Binder design against a non-specific lipid-transfer protein from Euphorbiaceae

Target sequence: MSGAAAATRLFAFLNLLLLLSKAALPYPVSAVPCSDVVTKVIPCLDYVAGKSNDPSKPCCGGVKQLWDLTKTKPDKQAVCECLKKQLSPIKYDPNRIAQLPKKCGLSFTLPPITPKYDCTTVV

Starting binder sequence: SNYSPEEKAELKAKMEEIKKEAKEIKKQLKGKNSAQAEFIIIQIDQQVKLSDKDFEEAARAFKELQKLIKAAKKFLEDAKKNN

Computed backbone of the complex, before any changes:
Amino acid sequence: MSGAAAATRLFAFLNLLLLLSKAALPYPVSAVPCSDVVTKVIPCLDYVAGKSNDPSKPCCGGVKQLWDLTKTKPDKQAVCECLKKQLSPIKYDPNRIAQLPKKCGLSFTLPPITPKYDCTTVV
Amino acid sequence: SNYSPEEKAELKAKMEEIKKEAKEIKKQLKGKNSAQAEFIIIQIDQQVKLSDKDFEEAARAFKELQKLIKAAKKFLEDAKKNN
Repeated sequence: MSGAAAATRLFAFLNLLLLLSKAALPYPVSAVPCSDVVTKVIPCLDYVAGKSNDPSKPCCGGVKQLWDLTKTKPDKQAVCECLKKQLSPIKYDPNRIAQLPKKCGLSFTLPPITPKYDCTTVV
Repeated sequence: SNYSPEEKAELKAKMEEIKKEAKEIKKQLKGKNSAQAEFIIIQIDQQVKLSDKDFEEAARAFKELQKLIKAAKKFLEDAKKNN
């Protein structure tokens, strides 16, 4: 039946279109682009690299904004992977990353993102 | 490719302009003794290198360079205010 074959192709096309439009991707890539992640955390680099003793106001603002934008586990995982990749040429202290929320008076926690940190474990 | 001849020509012109701007902003970032400044320089150099690979990379690199130059200008403005 030609109608059944046409209906099958339409169903497959609609499911593909739904996948693309709904962005239910298996990898967390779309909510916050890695470039925007980098831009928000650039002000923190002097602190996490040990060049300053305290995070700046722009650093604390960037951390909060990034936290508010990353509400799901896939989004948090994507940010974690972005930071691991982008911070690799910089000598930084992962423990200072973990200290940022407390130093900024923020109520959430962050892991010490080492170069080998397992980003699938973020919460 | 996915771009018209007009879009390719416009991107090429904008890319040369932004590379000149990036070169000037890097001069201002050098010697700041700042991991933030060092990182921005590294990222600019990476994007300029990627922009030379093919047209799709150049289009992405152009957008990234705009963001990096904006971040660099913000850094330099804040450095003047705080010191």

All structures and changes in binding described here are computed predictions, and none has been checked by measurement.

Say we engineer p.Ala35Gly into the starting binder, our first template. Gain, loss, or no real change in binding?

Result: A predicted loss, so the template stays. Ala35, in the binder's second helix, packs against target Leu45 and hydrogen-bonds through its backbone to target Asp46. With glycine, no reliable binding arrangement emerges. Losing the methyl group probably removes a close fit and loosens the helix.

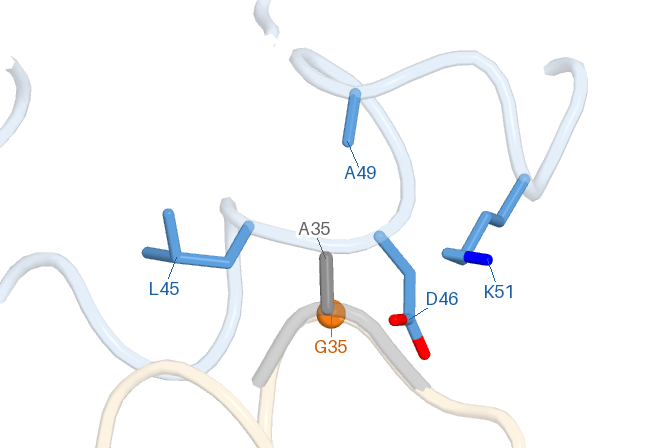
p.Ala35Gly near target Leu45, Asp46, Ala49 and Lys51, with the old side chain gray, the new one orange and target residues blue. Here and below, any dashes link polar atoms that lie close in one sampled model; the discussion ignores those that don't recur across predictions.

If we introduce p.Asn33Phe, should we expect the binder to improve?

Result: No, expect a steep decline. Asn33, in a binder loop, hydrogen-bonds to target Lys51. Phenylalanine's side chain cannot make that bond, and the model cannot place this design with confidence. The spot seems to suit a small polar residue.

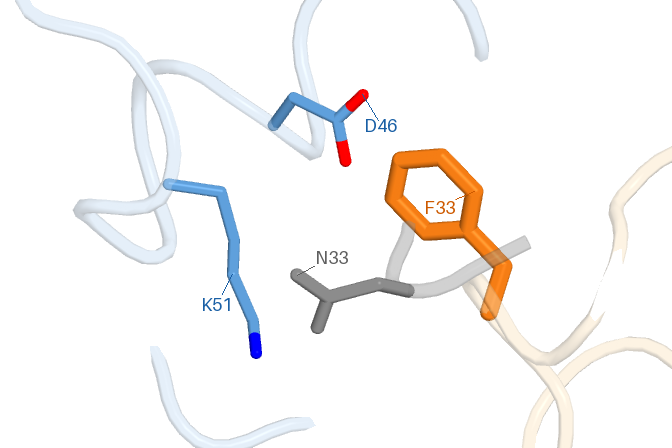
p.Asn33Phe laid onto the earlier design's pose, with target Asp46 and Lys51.

How would you classify binding after p.Phe39His: increased, decreased, or unchanged?

Result: Decreased, by prediction. Phe39, in the binder's second helix, rests against target Val38, Ile42, Leu45, Gln86 and Ile90, a largely hydrophobic patch. Histidine leaves the docking uncertain, plausibly because its ring is too polar for these neighbours.

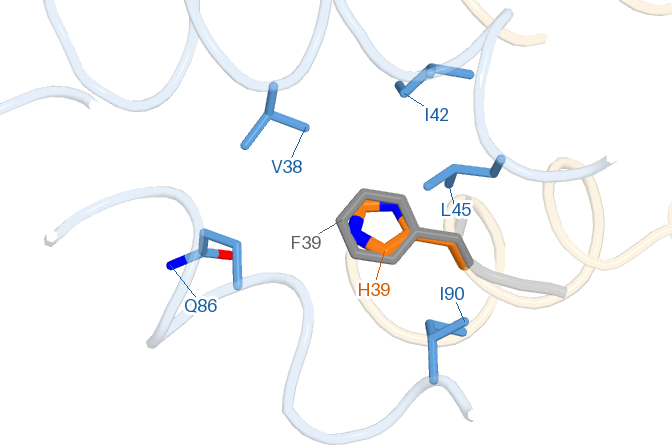
p.Phe39His laid onto the earlier design's pose, with target Val38, Ile42, Leu45, Gln86 and Ile90.

Can you work out how p.Ala71Leu affects recognition of the target?

Result: Predicted recognition looks essentially the same, and the swap is not kept. Ala71, in the binder's third helix, only grazes target Ile42. Leucine brushes target Thr39 as well, without packing firmly on either, while binder Lys67 loses its salt bridge to target Asp36.

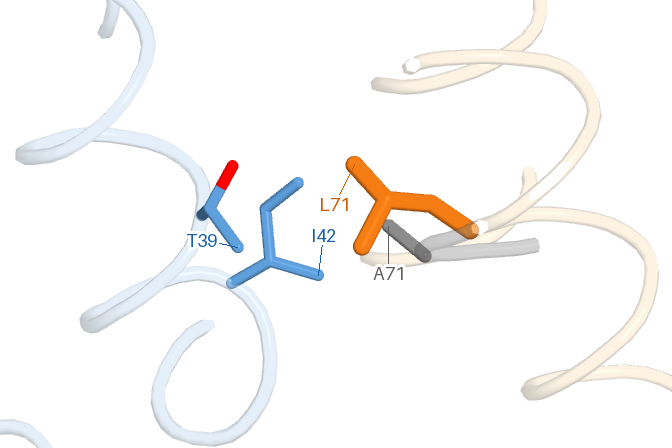
p.Ala71Leu with target Thr39 and Ile42.

How would you characterise the effect of p.Ile42Trp on binding?

Result: Neutral: modelled binding is about the same, and isoleucine stays. Both side chains at this second-helix position of the binder lie against target Pro89. Binder Phe39 gains a contact with that proline, but binder Glu38 loses one with target Ile90. The large ring appears to fit without adding anything overall.

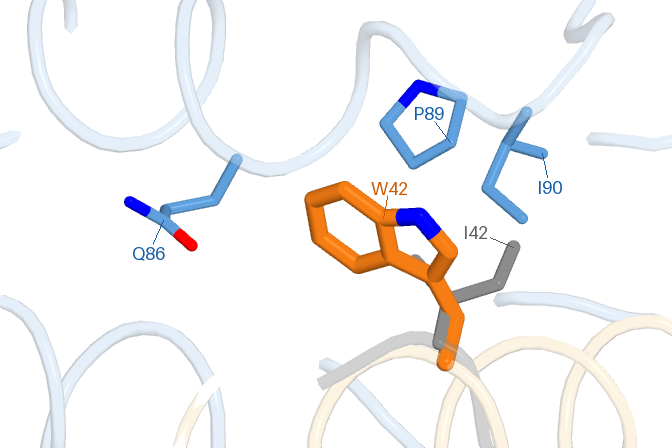
p.Ile42Trp with target Gln86, Pro89 and Ile90.

You need a binder at least as good as the template. Does p.Lys20Pro/p.Phe39Ile clear that bar?

Result: Yes, it is predicted to surpass it, and it becomes the template. Position 20, in the binder's first helix, has no lasting target contact before or after. Ile39 keeps the contacts with target Leu45 and Ile90 but gives up phenylalanine's others. Binder Gln43 now packs on target Val38 and binder Glu64 on target Ser35, while binder Lys67 loses its hydrogen bond to that serine. A compact hydrophobic side chain may let the helix settle better, but neither swap is tried alone, so neither can take the credit.

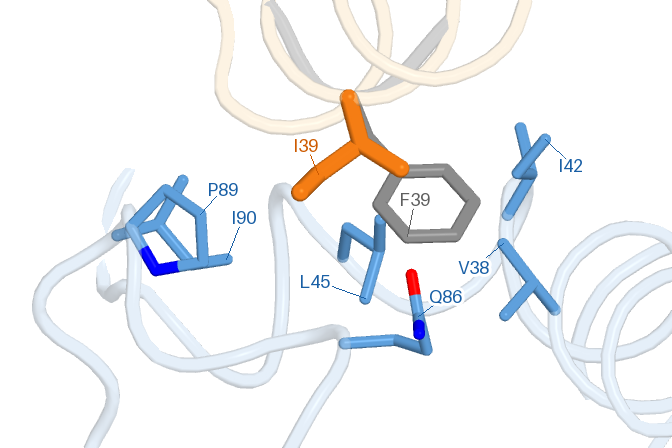
p.Phe39Ile, with the old binder laid onto the new pose, near target Val38, Ile42, Leu45, Gln86, Pro89 and Ile90.

Say we engineer p.Glu64Ala into the template. Gain, loss, or no real change?

Result: A large predicted gain, and this design becomes the template. Glu64, in the binder's third helix, packs on and hydrogen-bonds to target Ser35, but it also holds a negative charge close to target Asp36. Alanine just skims Ser35. Two contacts appear elsewhere: binder Gln46 hydrogen-bonds to target Gln86, and binder Leu68 packs on target Thr39. Relief from charge repulsion, perhaps with a closer fit, seems to outweigh the lost hydrogen bond.

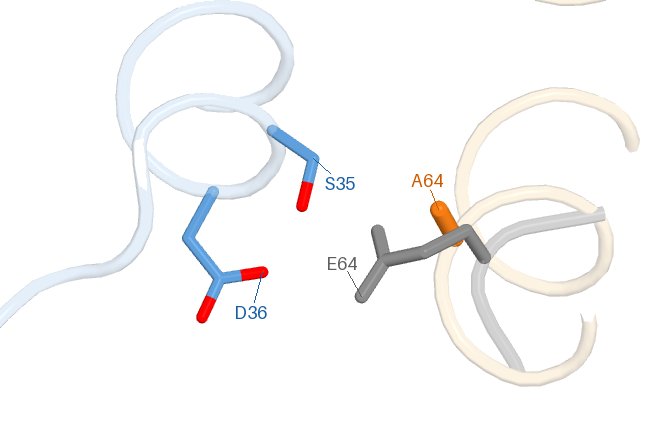
p.Glu64Ala with target Ser35 and Asp36.

If we introduce p.Ser34Asn/p.Ala35Trp, should we expect an improvement?

Result: No, expect a sharp decline. The binder's loop residue Ser34 and the backbone of its Ala35 both hydrogen-bond to target Asp46, and the alanine nestles against target Leu45 and Ile90. The new design has no dependable docking. Tryptophan may be too large for that space, though asparagine could also disturb the bonds to Asp46.

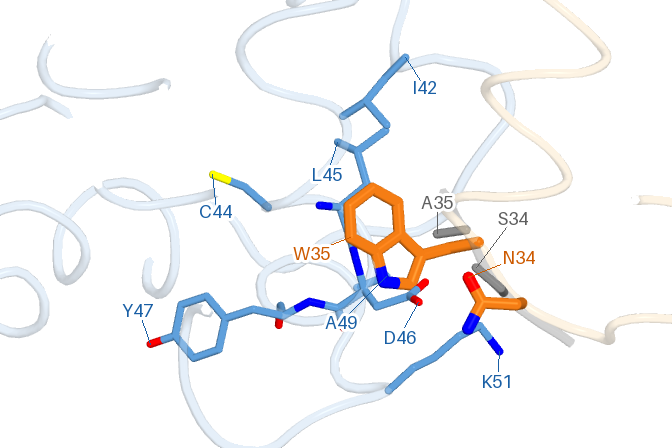
p.Ser34Asn/p.Ala35Trp laid onto the earlier design's pose, near target residues including Leu45, Asp46 and Lys51.

Is binding increased, decreased, or unchanged by p.Ile39Tyr/p.Gln43Thr?

Result: Greatly decreased, according to the prediction. In the template, binder Ile39 packs on target Leu45, Leu87, Pro89 and Ile90, while binder Gln43 lies against target Val38 and hydrogen-bonds to target Gln86. Tyrosine takes up the former phenylalanine contacts and bonds to Gln86 itself, but threonine makes no stable contact. Binder Lys67 regains its bond to target Ser35, yet binder Ala35, Gln46 and Leu68 lose their links to target Ile90, Gln86 and Thr39, respectively. Either swap could be responsible, and tyrosine's broad reach does not rescue the pair.

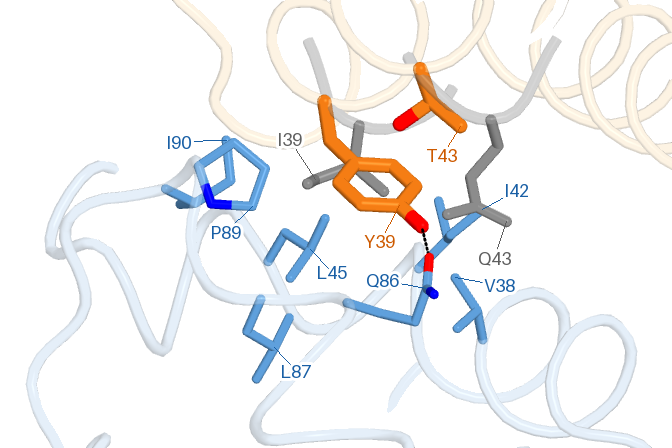
p.Ile39Tyr/p.Gln43Thr near target residues including Val38, Leu45, Gln86 and Ile90.

What might p.Ile40Pro/p.Gln43Leu do to recognition of the target?

Result: Predicted recognition suffers badly, with no convincing placement of the binder. Its Ile40 normally packs on target Ile42, and proline here probably distorts the main contact helix. Leucine also lacks the amide with which binder Gln43 bonds to target Gln86. The two effects cannot be separated.

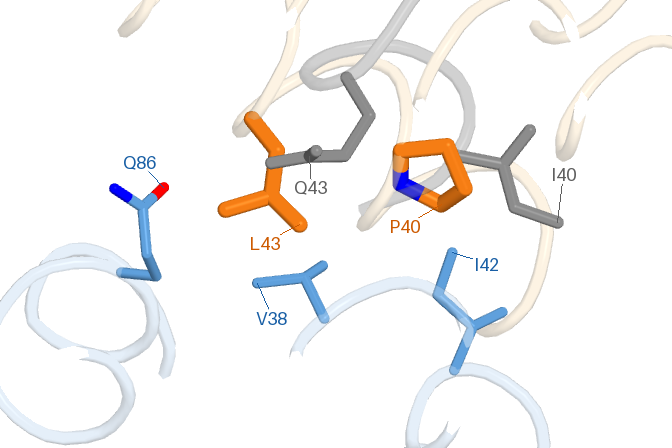
p.Ile40Pro/p.Gln43Leu with target Val38, Ile42 and Gln86.

How would you characterise the effect of p.Glu38Trp/p.Lys67Ser?

Result: Unfavourable: computed binding suffers, and the template stays. Glu38, in the binder's second helix, packs on target Ile90, whereas tryptophan only brushes target Pro89 and Ile90. In the third helix, serine replaces Lys67's salt bridge to target Asp36 with packing on target Thr39. The looser contact, the lost charge pair or both could matter.

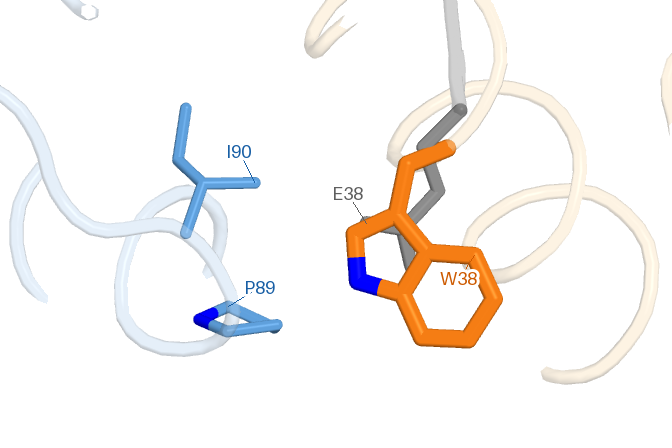
p.Glu38Trp with target Pro89 and Ile90.

You need a binder at least as good as the template. Does p.Asp78Ala clear that bar?

Result: Yes, it roughly matches it in the prediction, though it does not replace it. Neither residue at this position in the binder's third helix keeps in touch with the target, which likely explains the indifference.

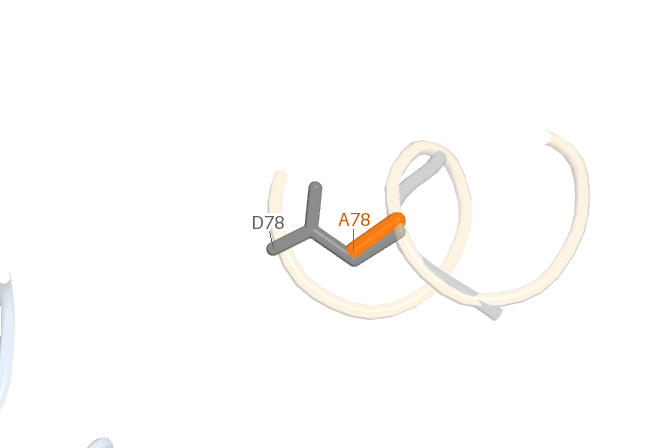
p.Asp78Ala, with the old binder laid onto the new pose and no target residue near enough to draw.

Say we engineer p.Gln43Glu/p.Phe75Trp into the template. Gain, loss, or no real change?

Result: A large predicted loss. Glutamate at binder position 43 still packs on target Val38 but loses the hydrogen bond to target Gln86. At binder position 75, in the third helix, both rings only graze target Asp46. The binder shifts, and its Gln36 loses a backbone hydrogen bond to Asp46. A charge may be unwelcome at 43, but the larger ring could also contribute.

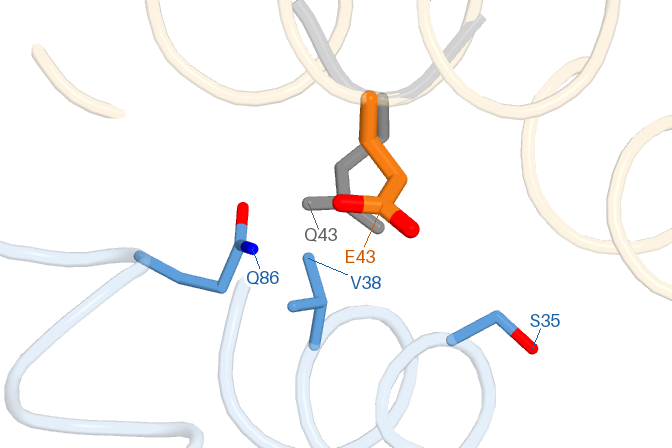
p.Gln43Glu, with the old binder laid onto the new pose, near target Ser35, Val38 and Gln86.

If we introduce p.Lys67Glu, should we expect the binder to improve?

Result: No, expect no meaningful change, and lysine stays. The binder loses its salt bridge to target Asp36, and the glutamate packs on target Thr39 instead. The bridge therefore seems dispensable. That points to Trp38 as the likelier problem in p.Glu38Trp/p.Lys67Ser, although serine is never tried alone.

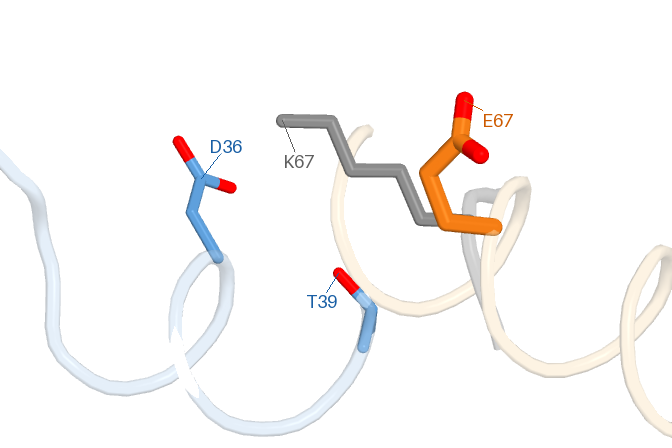
p.Lys67Glu with target Asp36 and Thr39.

How would you classify binding after p.Phe75Val: increased, decreased, or unchanged?

Result: Essentially unchanged in the model, so the template stays. Valine gives up phenylalanine's faint contact with target Asp46, while binder Gln36 gains a hydrogen bond to that residue. The ring appears to contribute little.

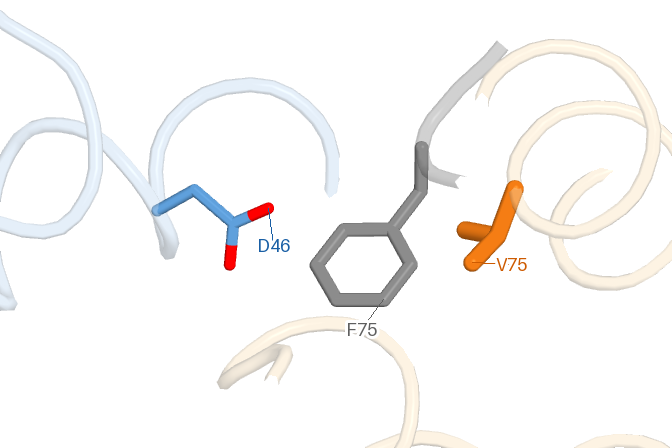
p.Phe75Val with target Asp46.

Can you work out how p.Ile40Pro/p.Gln43Ile affects recognition?

Result: Recognition is predicted to suffer severely, and no trustworthy docking emerges. The swaps remove the binder side chains that meet target Ile42, Val38 and Gln86. As with the leucine version, a proline within the helix and the loss of a hydrogen-bonding amide are both plausible causes.

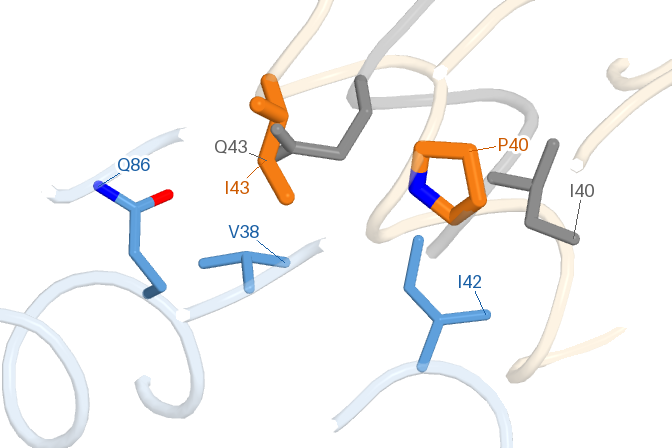
p.Ile40Pro/p.Gln43Ile with target Val38, Ile42 and Gln86.

How would you characterise the effect of p.Ile39Arg?

Result: Strongly unfavourable: predicted binding falls steeply, and the binder's placement becomes uncertain. Arginine puts a long, charged side chain where isoleucine meets target Leu45, Leu87, Pro89 and Ile90. Like histidine before it, it suggests that this patch prefers a nonpolar partner.

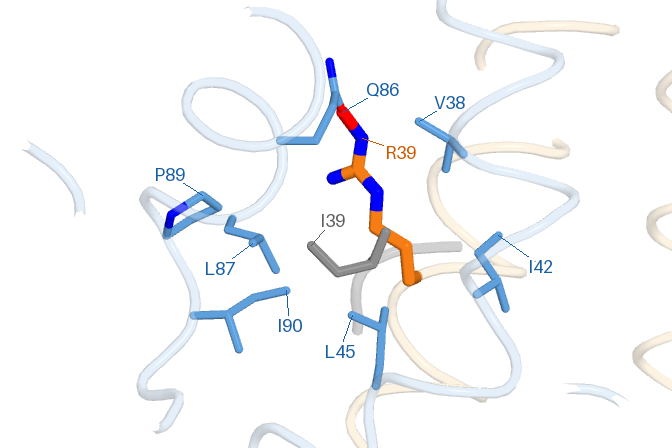
p.Ile39Arg with target Val38, Ile42, Leu45, Gln86, Leu87, Pro89 and Ile90.

The best design overall carries p.Lys20Pro/p.Phe39Ile/p.Glu64Ala. It is predicted to bind far better than the starting binder, with a confidently modelled interface.

Final binder sequence: SNYSPEEKAELKAKMEEIKPEAKEIKKQLKGKNSAQAEIIIIQIDQQVKLSDKDFEEAARAFKALQKLIKAAKKFLEDAKKNN

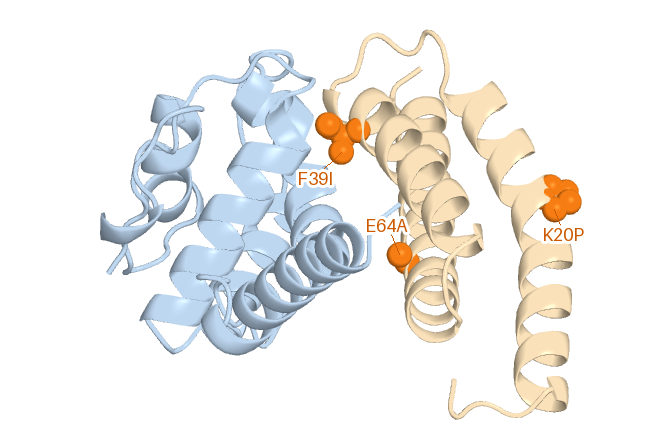
The whole final complex, with the target pale blue, the binder pale orange and side chains that differ from the start as orange spheres.

The predictions favour a binder whose second helix covers the target's hydrophobic patch. Binder position 39 needs a nonpolar side chain, with isoleucine in the best design facing target Leu45, Leu87, Pro89 and Ile90. Binder Ala35 fits beside it, and binder Ile40 and Ile42 meet target Ile42 and Pro89, respectively. Around this core, the models favour polar partners: binder Asn33 for target Lys51, binder Ser34 and the backbone at 35 and 36 for target Asp46, and binder Gln43 and Gln46 for target Gln86. Every design that replaces Gln43 fares far worse, though always alongside a second swap. In the third helix, small, uncharged alanine is preferred at 64, with Leu68 resting on target Thr39.

The predictions argue against glutamate at binder position 64, histidine or arginine at 39, glycine at 35 and phenylalanine at 33. Tryptophan at 35 or 38 and proline at 40 are also suspect, on the evidence of paired swaps. The single swaps tried at binder positions 42, 67, 71, 75 and 78 make little predicted difference.